# Notebook: a nanobody against a guanylate cyclase domain

A tryptophan on a helix of the target is the most distinctive feature of this site, with lysines close by on the same stretch of chain. The target is a guanylate cyclase domain-containing protein from Poribacteria bacterium, and the binder is a nanobody, a single antibody domain that reaches out with three loops (CDR1 to CDR3). Every structure and every change in binding below is a model's prediction; none has been observed in an experiment.

Target sequence: MKVILLSIDVHKFNLFAQQQSNSETKNFLIGYYKNIKNELPNDTWSVVKTIGDCVLLKCEAVLTPEQELVIKDLYWRISKKYTVAFNYRECEIELAAISIASYYCNDVFGKDVCNLFLKDENTFSLG

Starting binder, the first baseline: QVQLQESGGGSVQAGGSLRLSCVASGSTDSISVTDWYRQAPGKQRELVAGILRNGVTNYGDFVKGRFTISRDNAKNTVYLQMDSLKPEDTAVYYCAAALQRGVTVGDDYWGHGTQVTVSS

Modelled complex:
């Protein structure tokens, strides 16, 4: 399926985490995730997963100038509270709920997911 | 700690222009975002425009291309160019700034406001 994937990362998060207890880092991340969730533009946007400070969002839409304005507005609202970078692109993906023994997750799969994190020529950045 | 000083307000006829200035002093290197807000009597304070350290801007829906926010880093000054002014733009205009605190951004510091009056 075609989506926009958007990754949000906190600048210098590793340095911050090394200066904190694990409990303090957890509390920061819970607040950070909650703030991102609360600022989602509409219900076409959802959280795919998190890995530490990295929050991966998806939107079932093509990347148009209108959607780039939506992403810029989200960047504005998150940047009022956190020092973040956004990376986003159109992606062709597969969705799956994965169960392996007692492990369960939802995730996205495809070459364009890799291309997002490699910041290829079709990936756009804010911050 | 920062201090913000607005200037450039005044009276103008509808269709006119004004340029507001917000000069920052103190810990200005830590400023993450600078905003202009306005408040008319009996109304809630509303965002007019904002500019992030990296130059990303945001505007209130009512601006509709009439106002432009900009920044001169050498002077620690943020400007609001207001064109095609209407009587409904009459308000006190406030400068606000927030400081980066490592991975977070702190609460706003506020200027005292400058009056803008647009007559018919």
């Amino acid at each position: 399926m075609k989506v926009i994937l958007l990754s949000i990362d906190v600048h210098k998060f590793n340095l911050f985490a090394q200066q904190q207890s694990n409990s303090e880092t957890k509390n920061f991340l819970i607040g950070y995730y909650k703030n991102i969730k609360n600022e989602l533009p509409n219900d076409t946007w959802s959280v795919v997963k998190t890995i530490g400070d990295c929050v991966l969002l998806k939107c079932e839409a093509v990347l148009t100038p209108e959607q780039e304005l939506v992403i810029k507005d989200l960047y504005w609202r998150i940047s009022k509270k956190y020092t973040v970078a956004f990376n986003y692109r159109e992606c062709e993906i597969e969705l799956a709920a994965i169960s392996i023994a007692s492990y369960y997750c939802n995730d996205v799969f495809g070459k364009d997911v890799c291309n997002l994190f490699l910041k290829d020529e079709n990936t756009f950045s804010l911050g | 700690q920062v201090q913000l000083q607005e200037s450039g307000g005044g009276s103008v006829q509808a269709g006119g222009s004004l340029r507001l200035s917000c000069v920052a002093s103190g810990s200005t290197d830590s400023i993450s975002v600078t905003d202009w807000y306005r408040q008319a009597p009996g109304k809630q304070r509303e965002l007019v425009a904002g500019i992030l350290r990296n130059g990303v801007t945001n505007y209130g829906d009512f601006v509709k291309g009439r106002f432009t926010i900009s920044r001169d880093n050498a002077k620690n000054t943020v400007y609001l160019q207001m064109d095609s002014l209407k009587p409904e733009d009459t308000a006190v205009y406030y400068c606000a700034a927030a400081l980066q605190r490592g991975v977070t951004v702190g609460d706003d510091y506020w200027g005292h406001g400058t009056q803008v009056t647009v007559s018919s």

Residues are numbered sequentially along each chain. The tryptophan is target W76. Around it lie target K72, D73, Y75, S79 and K80, and beyond them a greasy patch of V10, F16 and F28. In the starting model, binder L52 (CDR2) packs against Y75, W76 and S79, while binder D35 (CDR1) forms a salt bridge with K80. Binder V103 (CDR3) reaches the greasy patch, and its neighbor V105 runs alongside K80 and K81.

Each trial is compared with the baseline, the best design so far.

## Trial 1: S32R, V33I, N54Y

Three mutations go in together. In CDR1, S32 only grazes target S79, and V33 packs on W76 and K80. In CDR2, N54 hydrogen-bonds to Y75.

The S32R, V33I, N54Y variant, set against the baseline, is predicted to be a much weaker binder of the target. The baseline stays.

The model no longer settles on a placement for the binder, so no new contacts can be read. All three side chains grow, and crowding is a plausible reason, but the trial cannot say which one matters.

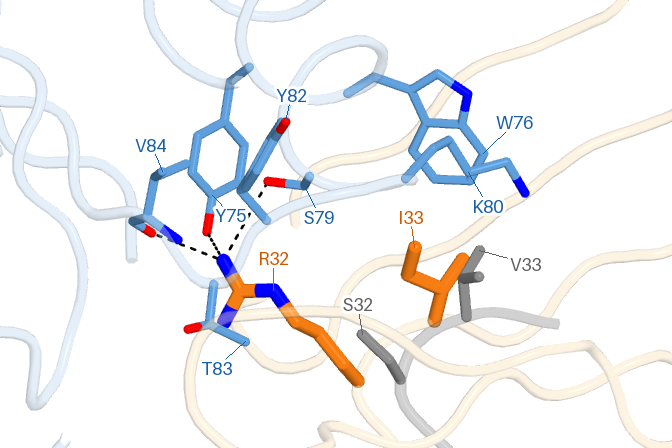
Close-up of S32R and V33I near target residues W76, S79 and K80, with the old side chains gray, the new ones orange and the target blue. The close-ups each come from a single predicted structure, whose polar contacts are dashed; the text follows the consensus of the predictions, so the two can differ.

## Trial 2: V105T

V105, in CDR3, packs on target K80 and K81 and pairs backbone to backbone with K81. The mutation swaps a methyl group for a hydroxyl at nearly constant size.

The binder with V105T should, by prediction, bind the target less avidly than the baseline, which is kept.

T105 holds the same contacts, but the hydrogen bond from V103's backbone to T83 disappears. The likely reason is that a polar group is a poorer fit where the valine lies against the lysines' carbon chains.

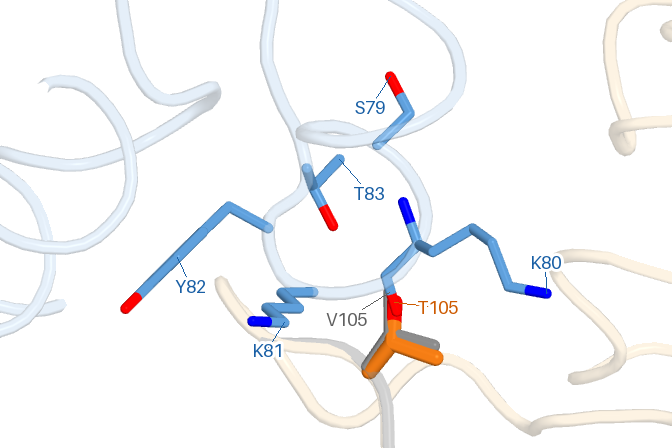
Close-up of V105T beside target residues K80, K81 and T83.

## Trial 3: V56F, A98R, G106Y

V56, in CDR2, packs on target K72 and Y75. A98 and G106, both in CDR3, have no steady contact with the target.

Predicted binding verdict, V56F with A98R and G106Y in the binder: improved. All three mutations carry forward into the new baseline.

F56 keeps K72 and Y75 and adds W76, while R98 hydrogen-bonds to the backbone of K80. Y106 still touches nothing steadily. D35 and L47 now pack on W76 and Y37 hydrogen-bonds to K80, though G102's backbone loses its bond to T83. The broader aromatic surface at 56 probably helps, but the gain belongs to the set.

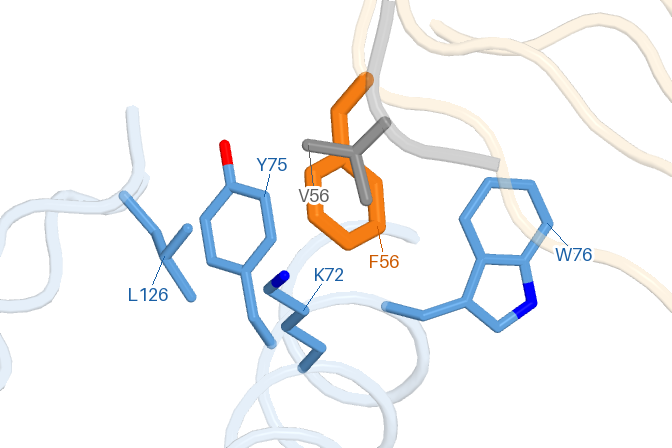
Close-up of V56F with target residues K72, Y75 and W76.

## Trial 4: L52I

L52 sits in CDR2 against target Y75, W76 and S79. Isoleucine has the same number of carbons, but branches closer to the backbone.

Re: L52I on this binder, the prediction is that it binds the target far more loosely. The baseline stands.

The model finds no dependable placement, so the new contacts are unknown. With size and greasiness matched, the side chain's shape is the likeliest culprit.

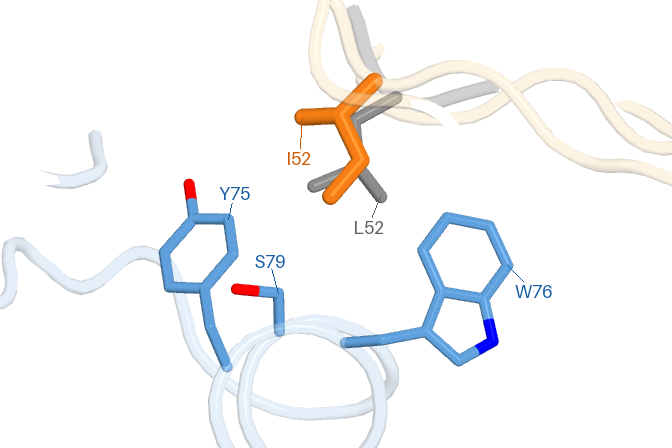
Close-up of L52I with target residues Y75, W76 and S79.

## Trial 5: D35E, N58K

D35, in CDR1, packs on target W76 and forms the salt bridge with K80. N58, in CDR2, packs on W76. The first mutation lengthens an acid; the second brings in a positive charge.

With D35E and N58K, the predicted hold of the binder on the target tightens. Both mutations join the baseline.

E35 keeps both of D35's contacts. K58 still packs on W76 and now forms a salt bridge with D73. That new pairing of opposite charges is the clearest candidate for the gain, although the two mutations are not separated. L47 loses W76, and T104 loses its packing on F28 and Y82.

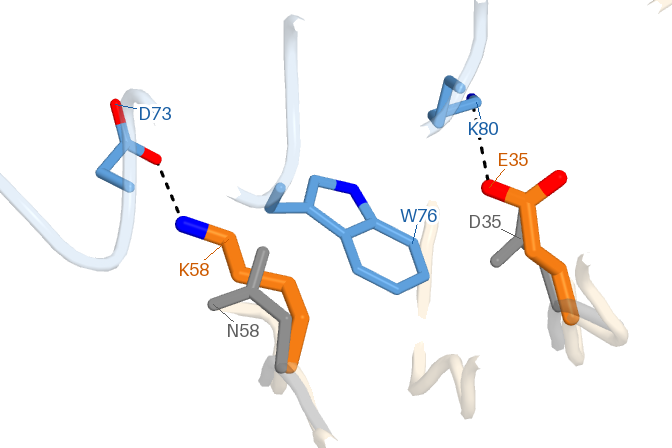
Close-up of D35E and N58K with target residues D73, W76 and K80.

## Trial 6: E35A, L52M

E35 packs on target W76 and pairs with K80; L52 packs on Y75, W76 and S79. Alanine removes the acid, and methionine puts a longer, more flexible chain in place of leucine.

The E35A, L52M variant, set against the baseline, is predicted to be a much weaker binder of the target. Neither mutation is kept.

The placement is again unreliable. Losing the negative charge facing K80 may contribute, as may the changed shape at 52; the pair leaves the two entangled.

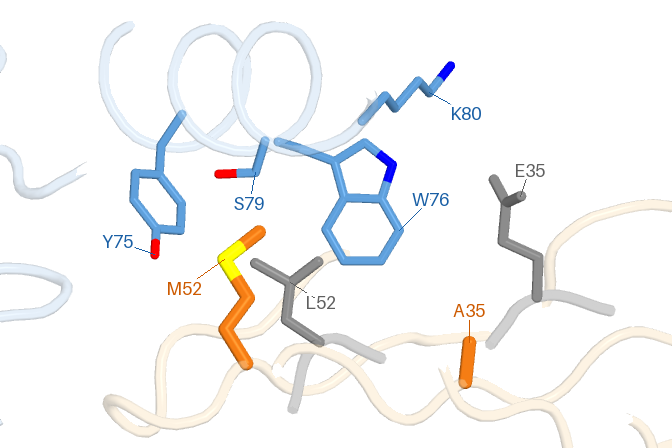
Close-up of E35A and L52M with target residues Y75, W76, S79 and K80.

## Trial 7: E35D, T104S, V105A

The acid at 35 is shortened again, from its contacts with target W76 and K80. In CDR3, T104 lightly touches F28 and K81, while V105 packs on K80, K81 and Y82 and pairs with K81 through the backbone.

The binder with E35D, T104S and V105A should, by prediction, bind the target far less avidly than the baseline, which remains in place.

D35 keeps the salt bridge but loses W76. S104 makes only light touches, and A105 has just glancing contact where V105 packed. Y37's bond to K80 goes too. The likely reason is lost packing, spread over more than one position.

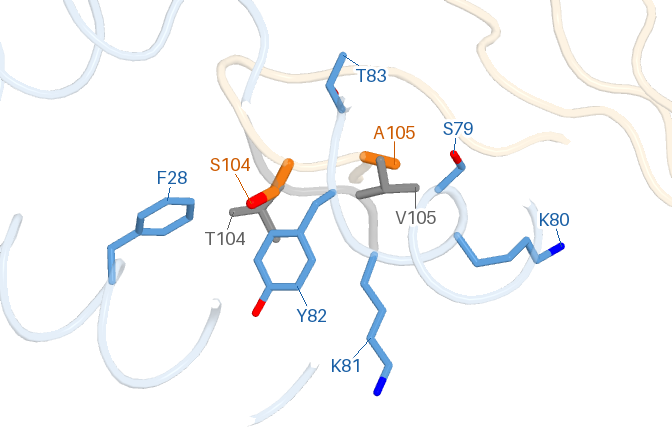
Close-up of E35D's companions T104S and V105A with target residues F28, K80, K81 and Y82.

## Trial 8: I51V, F56R

Both positions are in CDR2. I51 brushes target W76, and F56 packs on K72, Y75, W76 and L126.

Predicted binding verdict, I51V and F56R in the binder: much worse. The baseline is unchanged.

No trustworthy placement emerges. F56R trades an aromatic ring for a positive charge near K72, which is also positive, so repulsion is a reasonable suspicion. I51V is a small trim, but its share is untested.

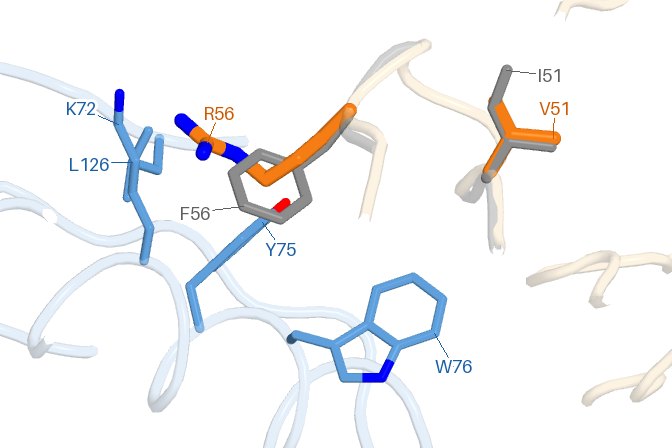
Close-up of I51V and F56R, laid onto the earlier design's pose, with target residues K72, Y75, W76 and L126.

## Trial 9: E35R, K58L

E35 packs on target W76 and pairs with K80; K58 packs on W76 and pairs with D73. One mutation reverses a charge and the other removes one.

Re: E35R with K58L on this binder, the prediction is that it binds the target far more loosely. The baseline holds.

The model gives no firm placement. Arginine would set like charge against K80, and leucine cannot pair with D73, so both changes work against the charges on the target.

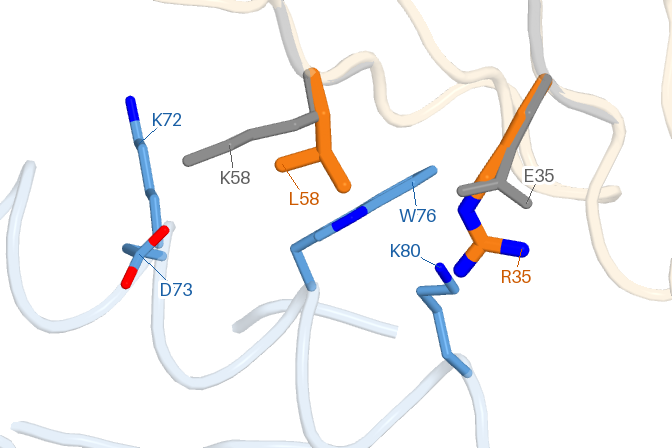
Close-up of E35R and K58L, laid onto the earlier design's pose, with target residues D73, W76 and K80.

## Trial 10: L52W

L52 still packs on target Y75, W76 and S79. Tryptophan offers a much larger aromatic surface.

With L52W, the predicted hold of the binder on the target loosens greatly. The baseline keeps its leucine.

The placement is uncertain, so no contacts can be listed. Too much bulk for the space is the simplest inference.

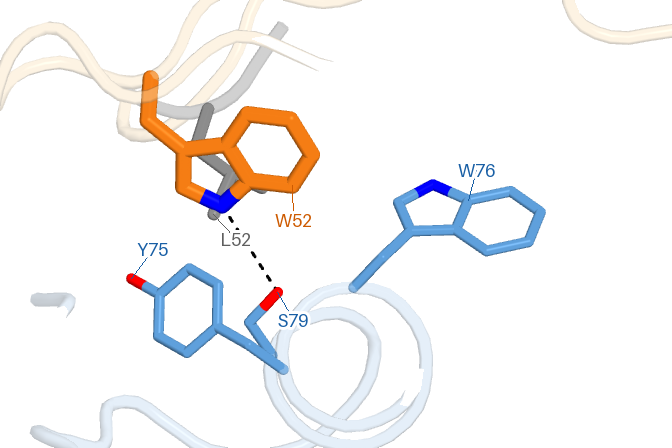
Close-up of L52W with target residues Y75, W76 and S79.

## Trial 11: G50D, G102Q

Two glycines change. G50, in CDR2, grazes target W76; G102, in CDR3, grazes T83.

The G50D, G102Q variant, set against the baseline, is predicted to be a much weaker binder of the target. Both glycines stay.

The model cannot place this binder reliably. Each mutation adds a polar side chain where there was none, so crowding is likely, at one position or both.

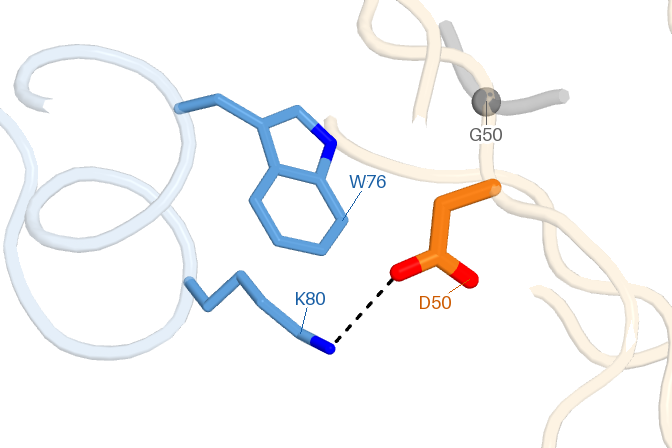
Close-up of G50D with target residues W76 and K80.

## Trial 12: D108P

D108, late in CDR3, makes no steady contact with the target. Proline removes its charge and restricts the backbone.

The binder with D108P should, by prediction, bind the target more avidly than the baseline. P108 carries forward.

P108 does not touch the target either. L47 regains W76, but three links to K80 vanish: E35's salt bridge and the hydrogen bonds from Y37 and R98. The contacts do not explain the gain; a stiffer loop is only a possibility.

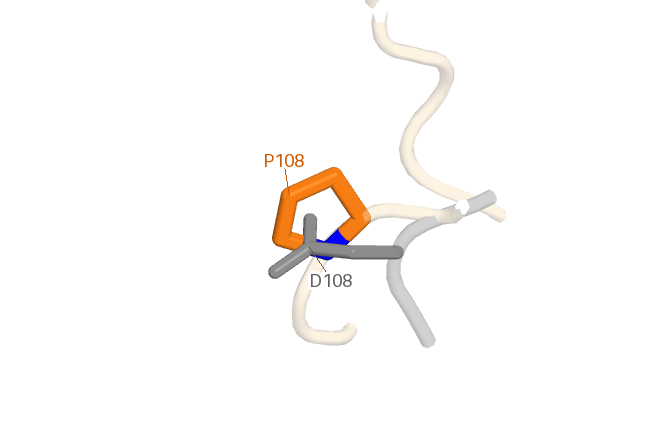
Close-up of D108P, with no target residue close enough to be drawn.

## Trial 13: F56Y, R98F

F56 packs on target K72, Y75, W76 and L126. R98 packs on K80 despite the like charge. Tyrosine adds a hydroxyl to the ring, and phenylalanine removes the arginine's charge.

Predicted binding verdict, F56Y and R98F in the binder: worsened. The baseline stays.

Y56 loses K72, and F98 still packs on K80. E35 regains its salt bridge with K80 and V33 packs there, while L47 loses W76. These mixed contacts do not account for the result, and neither mutation can be blamed alone.

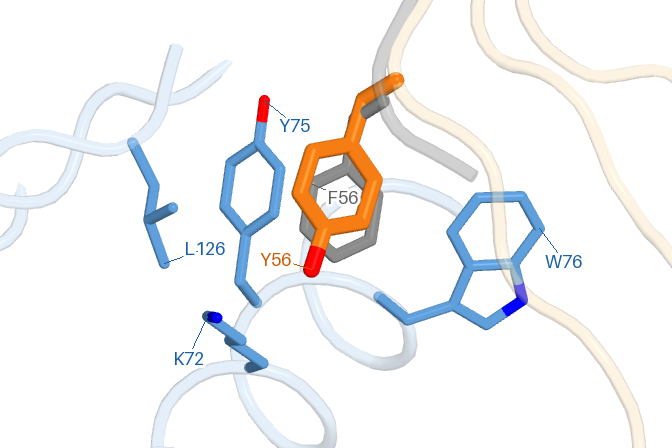
Close-up of F56Y with target residues K72, Y75, W76 and L126.

## Trial 14: G102A

G102 lightly touches target T83. Alanine adds a single methyl group.

Re: G102A on this binder, the prediction is that it binds the target about as tightly as the baseline. The glycine is retained.

A102 packs on F16, a small greasy contact that apparently brings no net benefit.

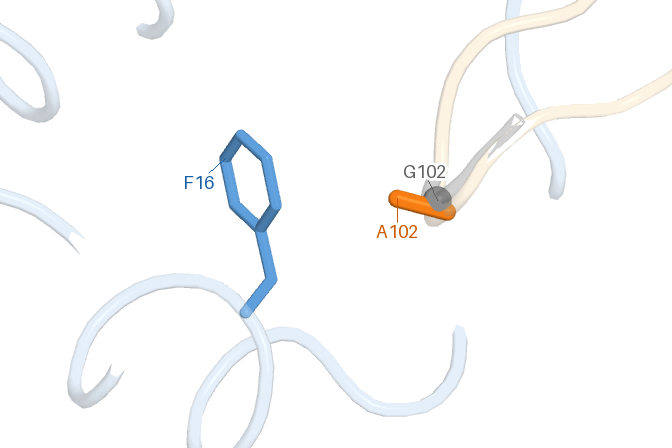
Close-up of G102A with target residue F16.

## Trial 15: L52R

L52 packs on target Y75, W76 and S79. Arginine is longer and positively charged.

With L52R, the predicted hold of the binder on the target loosens greatly. The mutation is dropped.

No reliable placement results. A charge in place of a greasy side chain, with K80 nearby, is a likely reason.

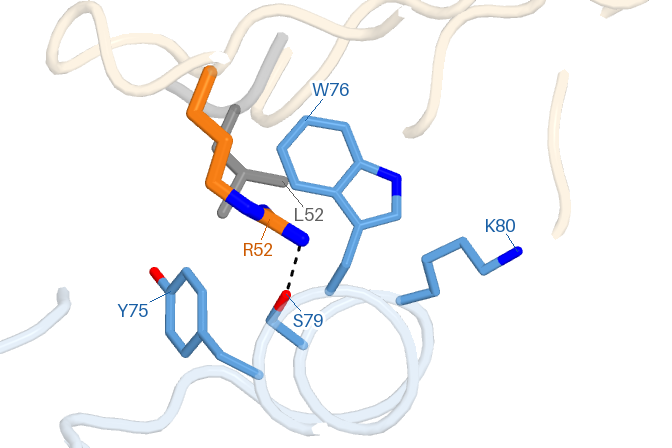
Close-up of L52R with target residues Y75, W76, S79 and K80.

## The overall best

The best design is the baseline set in trial 12. It carries V56F, A98R, G106Y, D35E, N58K and D108P, and is predicted to bind far better than the starting binder.

Final binder: QVQLQESGGGSVQAGGSLRLSCVASGSTDSISVTEWYRQAPGKQRELVAGILRNGFTKYGDFVKGRFTISRDNAKNTVYLQMDSLKPEDTAVYYCAARLQRGVTVYDPYWGHGTQVTVSS

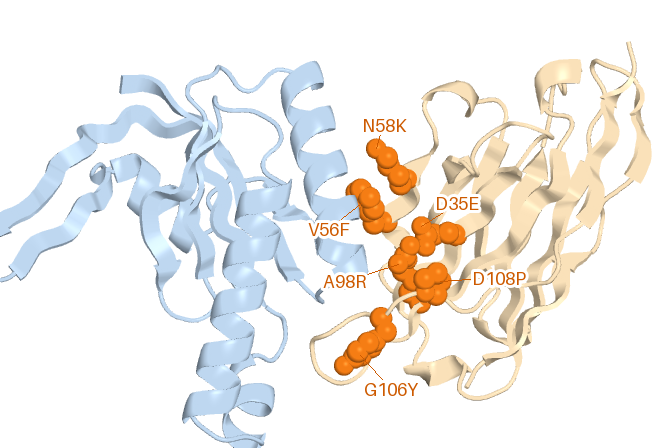
The whole final complex, with the target pale blue, the binder pale orange and the side chains that differ from the start shown as orange spheres.

## What this target wants from a binder

The predictions favor a greasy, well-fitted surface around target W76, with charges matched at its edges. Position 52 is the strictest: leucine packs there, and isoleucine, tryptophan and arginine each fail alone. Methionine fails too, though alongside E35A.

Position 56 favors a broad aromatic side chain. Phenylalanine arrives in a winning set, while tyrosine and arginine appear only in losing pairs. Position 58 suits lysine, which can reach D73. Position 35 seems to want an acid that also packs on W76, and glutamate serves; its salt bridge with K80 is absent from the final model, so that link seems dispensable.

In CDR3, position 105 wants a compact, greasy valine, since threonine alone weakens predicted binding. V103 fills the patch of V10, F16 and F28, but is never varied. Position 102 tolerates glycine or alanine; larger side chains remain doubtful.

What to avoid is bulk or charge at 52, and probably new positive charge facing K72 or K80. R98 is a caution against making that a rule: it sits beside K80 in the best design.